# Side-chain replacements in a minibinder against a DUF2019 protein

The target was a DUF2019 domain-containing protein from Aurantimonadaceae.

Target sequence: MSSLSLKHLDSATVEELLEDYIRVSLRQHDFSLDGDFHAFNATVPRQIALEAELKRRDGDQRRALLRLFDHPKMQVQLNAARATRSAAPEASRRKLQEIAESRYYPMAADAGMSLHAWDQGIWKPD

Starting binder sequence: MSRLVPVPEGARKLSREEVPVGLRDNAVLWELEDGDTLIFAFIYYNDDGEPVLSVRQLVAGNLFIFQAEVITEEELEELLEEFDLEPPVRRR

Folding the sequences together gives this model.
């Protein structure tokens, strides 16, 4: 289920947002390994909405996602590493490099491409 | 050019030297004319041990648009040759 309610998100605590972010990422992990790209893509709007709500919170609470860098599921690590590129660029870059070098596909390819877009200025800090 | 990798007309395929060293053996990259969109393709094995061609898109370095298709071993060999890629690592 990747249907989004932005009104619901603005009333959630940061901890509730992180729990939901993990849930979305775990579904993405399973869908990616199954090759179920329709189901994977259906989760993306919710992921984006969660990241946007964290950014809106005082102090840019995307930094709270740094806690997910040691989660056992690599899709969770990847999502958190990408989501923290602006809020914690040095930690984000190190984690993305780690994932890319693991060669654990498909997540390693996504990490490598995120680094490429960053290095080429295609992705710009927000 | 393989029709299994549907890229828009006008997309510029990056040369091997333009692809980051850590990716150039495993992925093919295109840049769209808008300067904001990257398309990349790679092959991996799914949980059932089947080769999957994945084609993904970054828009301004963010949103993933994920496509995937299970391919035959013949298609795998054809794509590896066409794009000069290393075979994907098999899962355990």
């Amino acid at each position: 289920m990747s249907s989004l309610s932005l009104k619901h998100l603005d009333s959630a605590t940061v901890e509730e947002l992180l729990e939901d972010y993990i849930r979305v990422s775990l579904r993405q992990h399973d869908f990616s390994l199954d090759g179920d790209f329709h189901a994977f893509n259906a989760t993306v709007p919710r992921q984006i909405a969660l990241e946007a709500e964290l950014k809106r919170r005082d102090g840019d609470q995307r930094r709270a996602l740094l806690r997910l860098f040691d989660h056992p599921k690599m899709q969770v690590q990847l999502n958190a590493a990408r989501a923290t590129r602006s809020a914690a660029p040095e930690a984000s870059r190190r984690k993305l490099q780690e994932i890319a070098e693991s060669r654990y596909y498909p997540m390693a390819a996504d990490a490598g491409m995120s680094l490429h877009a960053w290095d080429q200025g295609i992705w710009k800090p927000d | 050019m393989s029709r299994l990798v549907p890229v828009p007309e006008g997309a510029r395929k990056l040369s091997r030297e333009e692809v980051p060293v850590g990716l150039r053996d495993n992925a093919v990259l295109w840049e769209l004319e808008d300067g904001d969109t990257l398309i990349f393709a790679f092959i991996y094995y799914n949980d059932d041990g089947e080769p999957v061609l994945s084609v993904r898109q970054l828009v301004a370095g963010n949103l993933f648009i994920f496509q995937a298709e299970v391919i035959t071993e013949e298609e795998l060999e054809e794509l590896l040759e066409e794009f000069d890629l290393e075979p994907p690592v098999r899962r355990r």

All structures and changes in binding described here were predicted, not measured.

## 1. F66L+V89K

Binder F66, on strand 4, lay against target F40 and made a backbone hydrogen bond to target N41; loop residue V89 had no lasting contact. The mutant was predicted to be a better binder than the starting design and became the parent sequence. L66 only grazed target F37 and K89 stayed free, while binder F42 gained contact with target Y105. The smaller leucine may have let the sheet settle differently, but neither replacement was tested alone.

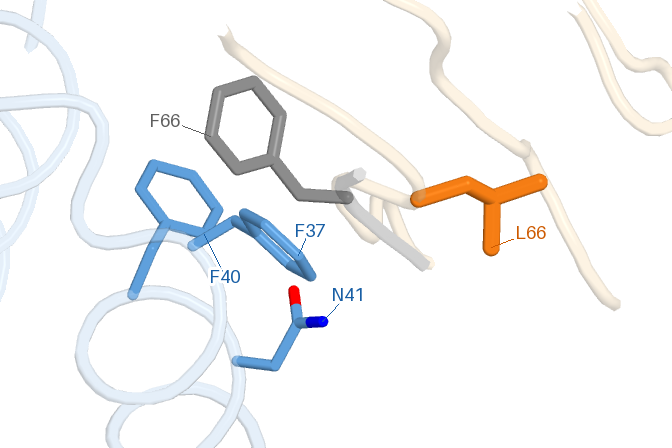
F66L with target F37, F40 and N41 (old side chain gray, new one orange, target residues blue). The close-ups each come from a single predicted structure, whose polar contacts are dashed; only those that persist from model to model count as bonds in the text.

## 2. W30F

Binder W30, on strand 1, made no persistent contact with the target. W30F amounted to a neutral replacement for predicted binding and was not kept. Phenylalanine found no partner either, which probably made ring size unimportant.

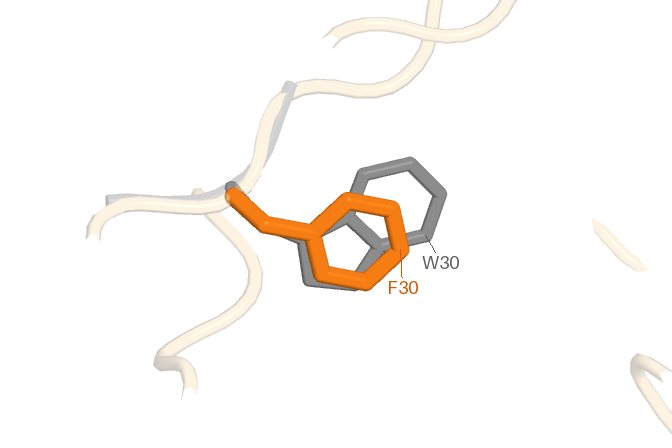
W30F, with no target residue near enough to draw.

## 3. F42D+G61A

Binder F42, on strand 2, rested on target Y105, P106 and A109, and the backbone of loop residue G61 hydrogen-bonded to target R82 and R85. The modeled complex suggested that the pair loosened binding, so the parent sequence stayed. D42 lost the ring's contacts, while A61 kept only the R82 bond and touched target W123. A carboxylate probably suited the largely nonpolar patch poorly, though G61A may have contributed.

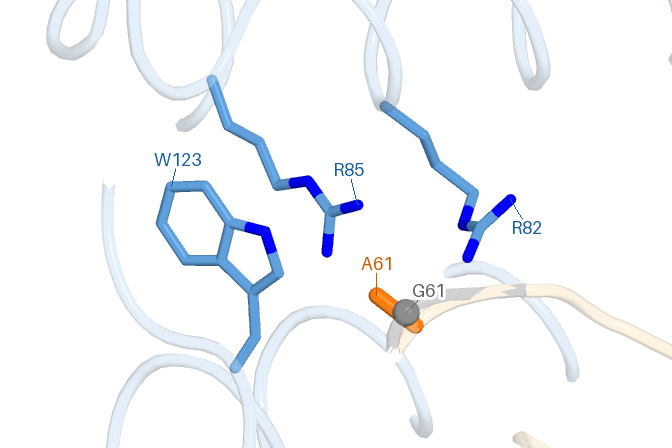
G61A with target R82, R85 and W123.

## 4. L38D+L63F+L66F

Binder L38, on strand 2, nestled among target M113, H116, A117 and I122. On strand 4, L63 touched target D110 and L66 grazed target F37. This mutant was predicted to be a far worse binder than the parent sequence and was dropped.

D38 still touched target M113 and hydrogen-bonded to H116, but lost A117 and I122. F63 met target V44 and I48, and F66 met target F37, F40 and N41. Placing a charge in a hydrophobic cluster was the likeliest cost, although it was not isolated.

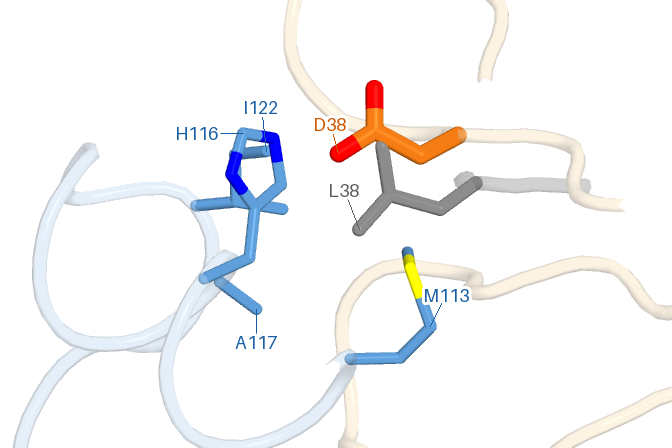
L38D with target M113, H116, A117 and I122.

## 5. P6D+R16K+E69R

Binder loop residues P6 and R16 and strand 4 residue E69 all lacked stable target contacts. Together the replacements were an upgrade to predicted binding, giving a new parent sequence. None of the new side chains engaged the target. Binder L63 gained packing against target F40, but the contacts did not clearly explain the improvement.

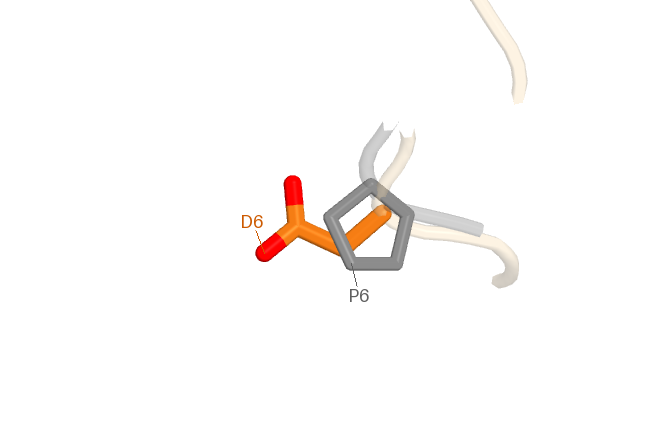
P6D, with no target residue close enough to show.

## 6. R56V

Binder R56, on strand 3, formed a salt bridge with target D110, hydrogen-bonded to target S32 and leaned on target P106. The model indicated that R56V loosened binding, and it was rejected. Valine only brushed D110, and binder F40 also lost contact with that aspartate. The short side chain probably could not replace arginine's reach and polar interactions.

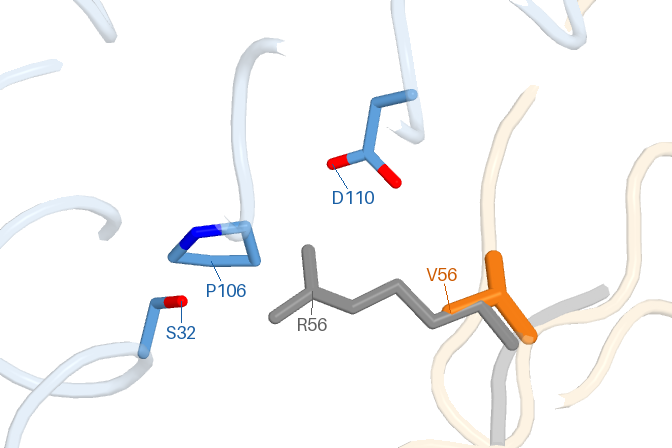
R56V with target S32, P106 and D110.

## 7. F40L+Y44H+G61A

On strand 2, binder F40 covered target A109, D110 and M113, and Y44 covered target Y105 and P106. The G61 backbone bonded to target R82. The mutant was computed to be a worse binder than the parent sequence and was set aside. L40 lost target D110, H44 lost target P106, and A61 kept its bond. Reduced aromatic packing was a plausible cause, but G61A, shared with mutant 3, could not be excluded.

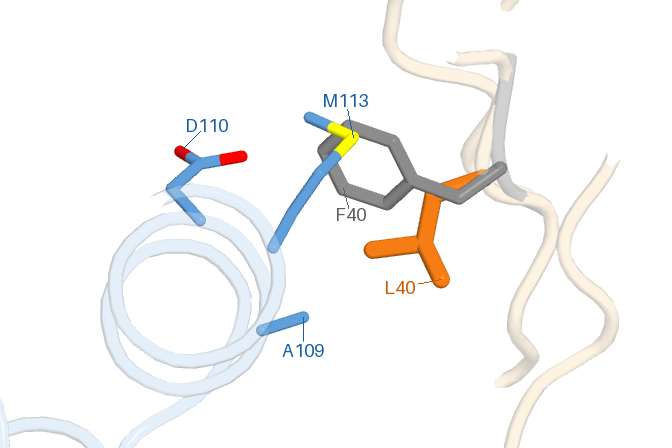
Binder F40L with target A109, D110 and M113.

## 8. D36T+R56E+L63F

Binder loop residue D36 skimmed target I122, R56 engaged target S32, P106 and D110, and L63 touched target F40 and D110. The combination was roughly neutral for predicted binding and was not adopted. T36 still skimmed I122, E56 put a like charge near D110, and F63 lay against target R82, D110 and M113. The ring may have offset the charge reversal; in this setting, the salt bridge appeared dispensable.

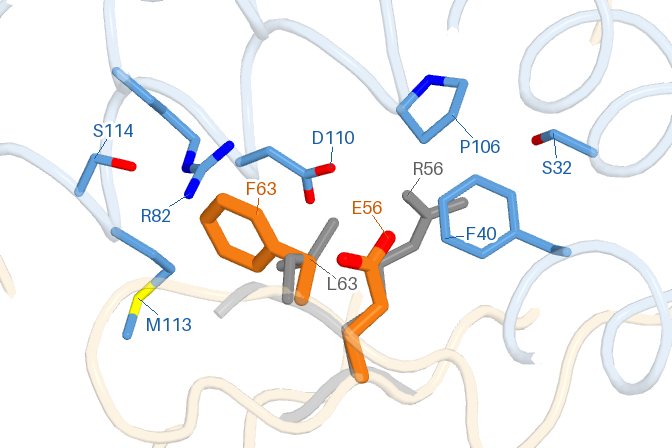
L63F and R56E with target residues including R82, D110 and M113.

## 9. L63F+I65L

Binder L63 contacted target F40 and D110. Its strand 4 neighbor I65 sat against target F37 and F40, with a backbone hydrogen bond to target N41. The modeled complex suggested essentially unchanged binding, and the parent sequence was retained. F63 exchanged target F40 for R82, while L65 preserved isoleucine's contacts. Both positions seemed to tolerate these hydrophobic substitutes.

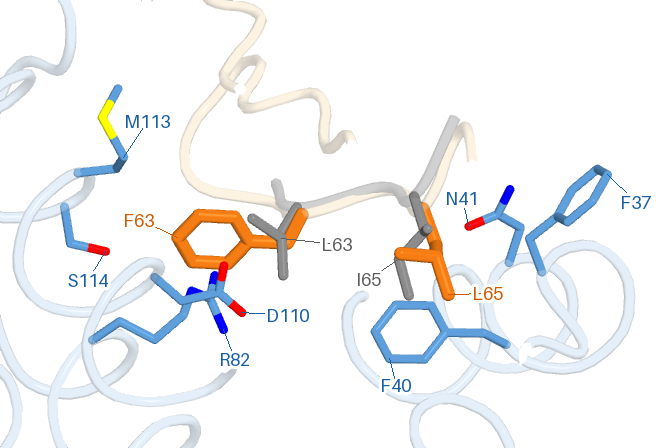
L63F and I65L with target residues including F37, F40, N41, R82 and D110.

## 10. Y44E+L66R

Binder Y44 rested on target Y105 and P106, while L66 scarcely reached target F37. The mutant was predicted to bind less well than the parent sequence and was discarded. E44 kept only Y105, R66 remained marginal, and binder R91 lost its hydrogen bond to the target Y105 backbone. As in mutant 7, losing tyrosine's contact with the proline may have mattered, though neither mutant isolated it.

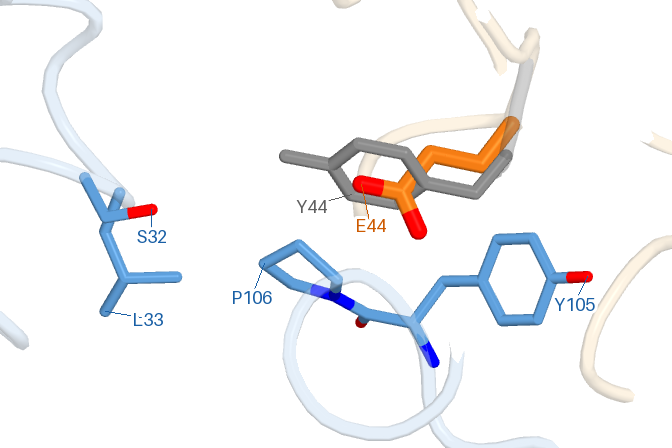
Y44E with target S32, L33, Y105 and P106.

## 11. F64Y+R91Q

Binder F64, on strand 4, touched target N41 and V44. Loop residue R91 lay along target Y104, hydrogen-bonding to it and to the target Y105 backbone. The pair counted as neutral for modeled binding and was not carried forward. Y64 kept the same partners. Q91 lost the Y104 bond but kept the backbone bond and touched both tyrosines, suggesting that a positive charge was unnecessary there.

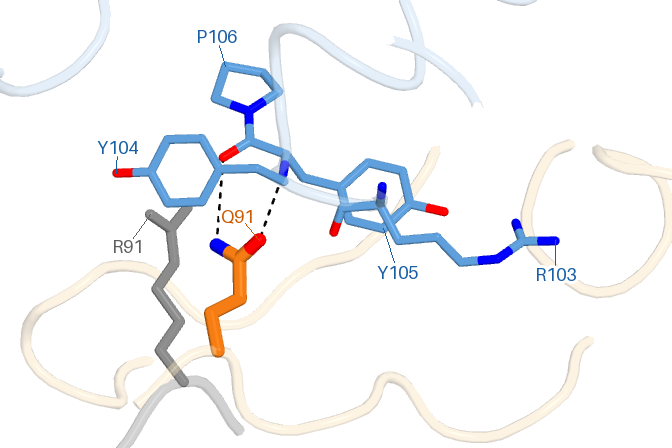
R91Q with target R103, Y104, Y105 and P106.

## 12. N26A

Binder N26, in a loop, hydrogen-bonded to target R103. The modeled complex suggested that N26A tightened binding, and this mutant became the parent sequence.

A26 settled against target Y105, and the loop's contacts shifted. Binder V21 reached target A100, and the G22 backbone hydrogen-bonded to target Y105 and to the backbone of target A109. Binder L23 let go of target G112 and M113, and binder L29 also left M113. The small methyl group probably allowed a closer fit, worth more than the lost interactions.

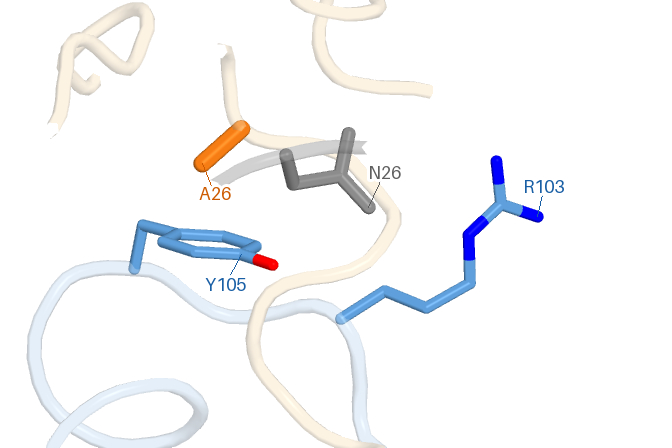
N26A with target R103 and Y105.

## 13. F42V+A68R

Binder F42 now touched only target A109, and A68, on strand 4, touched target G35. The mutant was predicted to be about as good a binder as the parent sequence, which stayed. V42 lost contact, R68 added target F37, and binder R56 lost its bond to target S32 and its packing against D110. Gains and losses may have balanced, or the ring at 42 mattered little in this background.

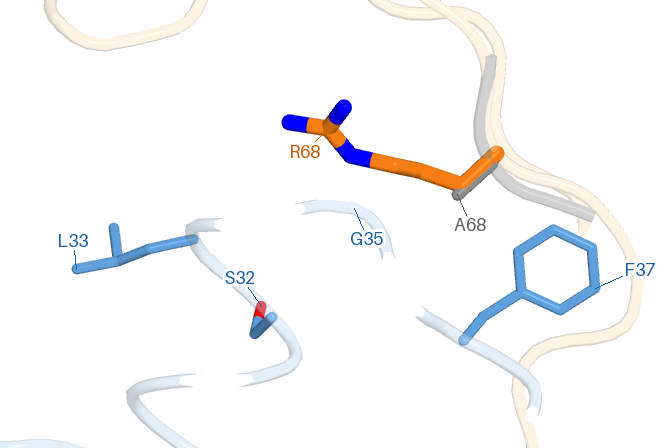
A68R with target S32, L33, G35 and F37.

## 14. N62D+A68L

Binder N62, on strand 4, touched target I48 and hydrogen-bonded to target R82; A68 met target G35. These were neutral replacements overall for predicted binding and were not kept. D62 retained I48, lost the bond and sat near the like charge of target E51. L68 spread across target S32, G35 and F37, perhaps compensating for the poorer electrostatics.

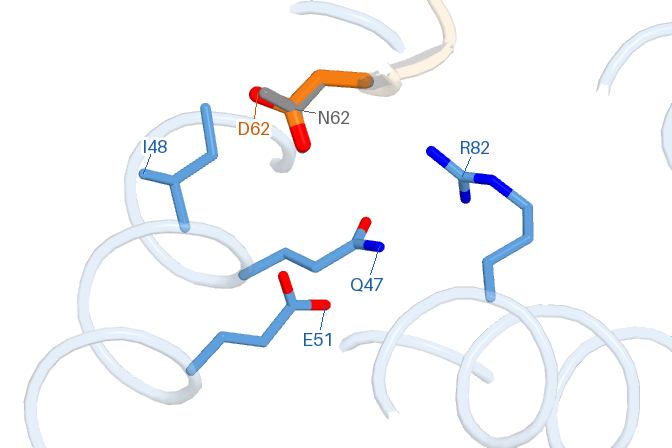
N62D with target Q47, I48, E51 and R82.

## 15. V21A

Binder loop residue V21 sat against target A100. The model suggested that V21A left binding about where it was, and the parent sequence stood. Alanine only just reached A100, implying that this small hydrophobic contact contributed little.

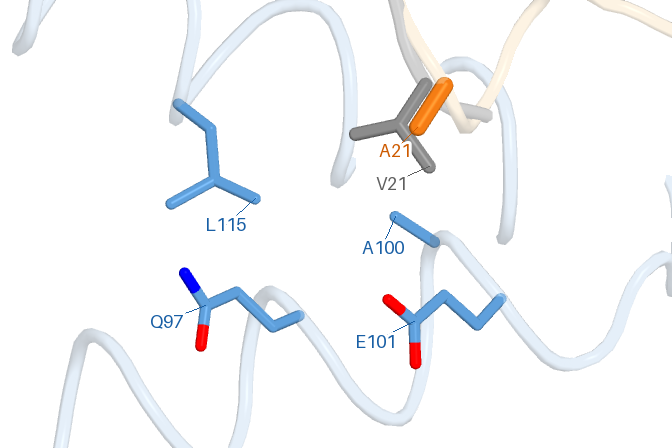
V21A with target Q97, A100, E101 and L115.

## 16. E31T+E33L

On strand 1, binder E31 brushed target H116, while E33 hydrogen-bonded to that histidine and touched target I122. The mutant was expected to bind about as well as the parent sequence and was not adopted. T31 lost contact, L33 kept only I122, and binder L38 lost target M113. The bond to histidine seemed nonessential, possibly because leucine's packing made up for it.

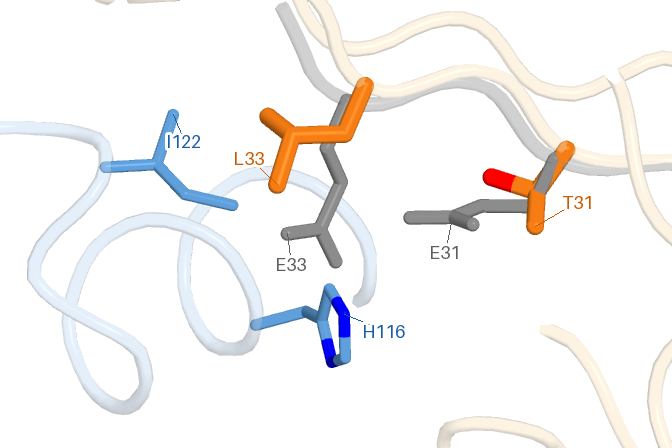
E33L and E31T with target H116 and I122.

## The final design and what the target favored

Mutant 12 was the best design, with far better predicted binding than the start and a confidently modeled interface. It carried P6D+R16K+N26A+F66L+E69R+V89K.

Final binder sequence: MSRLVDVPEGARKLSKEEVPVGLRDAAVLWELEDGDTLIFAFIYYNDDGEPVLSVRQLVAGNLFILQARVITEEELEELLEEFDLEPPKRRR

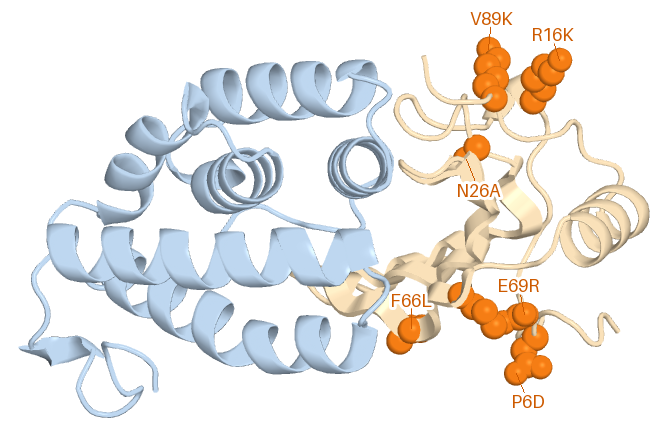
The final complex, with the target pale blue, the binder pale orange and side chains that differ from the start as orange spheres.

The predictions favored a largely hydrophobic sheet face on the binder: leucine at 38 against target M113, H116, A117 and I122, phenylalanine at 40 near target M113, and tyrosine at 44 over target Y105 and P106. These preferences were inferred from combined replacements. Hydrophobic residues at binder positions 63 to 65 covered the target helix bearing F37, F40 and V44, with room for conservative changes.

Single replacements supported alanine over asparagine at binder position 26, beside target Y105, and arginine over valine at 56, opposite target D110, although one combination tolerated glutamate there. Binder positions 21, 33, 68 and 91 were permissive. The predictions argued against acidic side chains at 38, 42 and 44 and for keeping glycine at 61, since every mutant departing from either rule fared worse.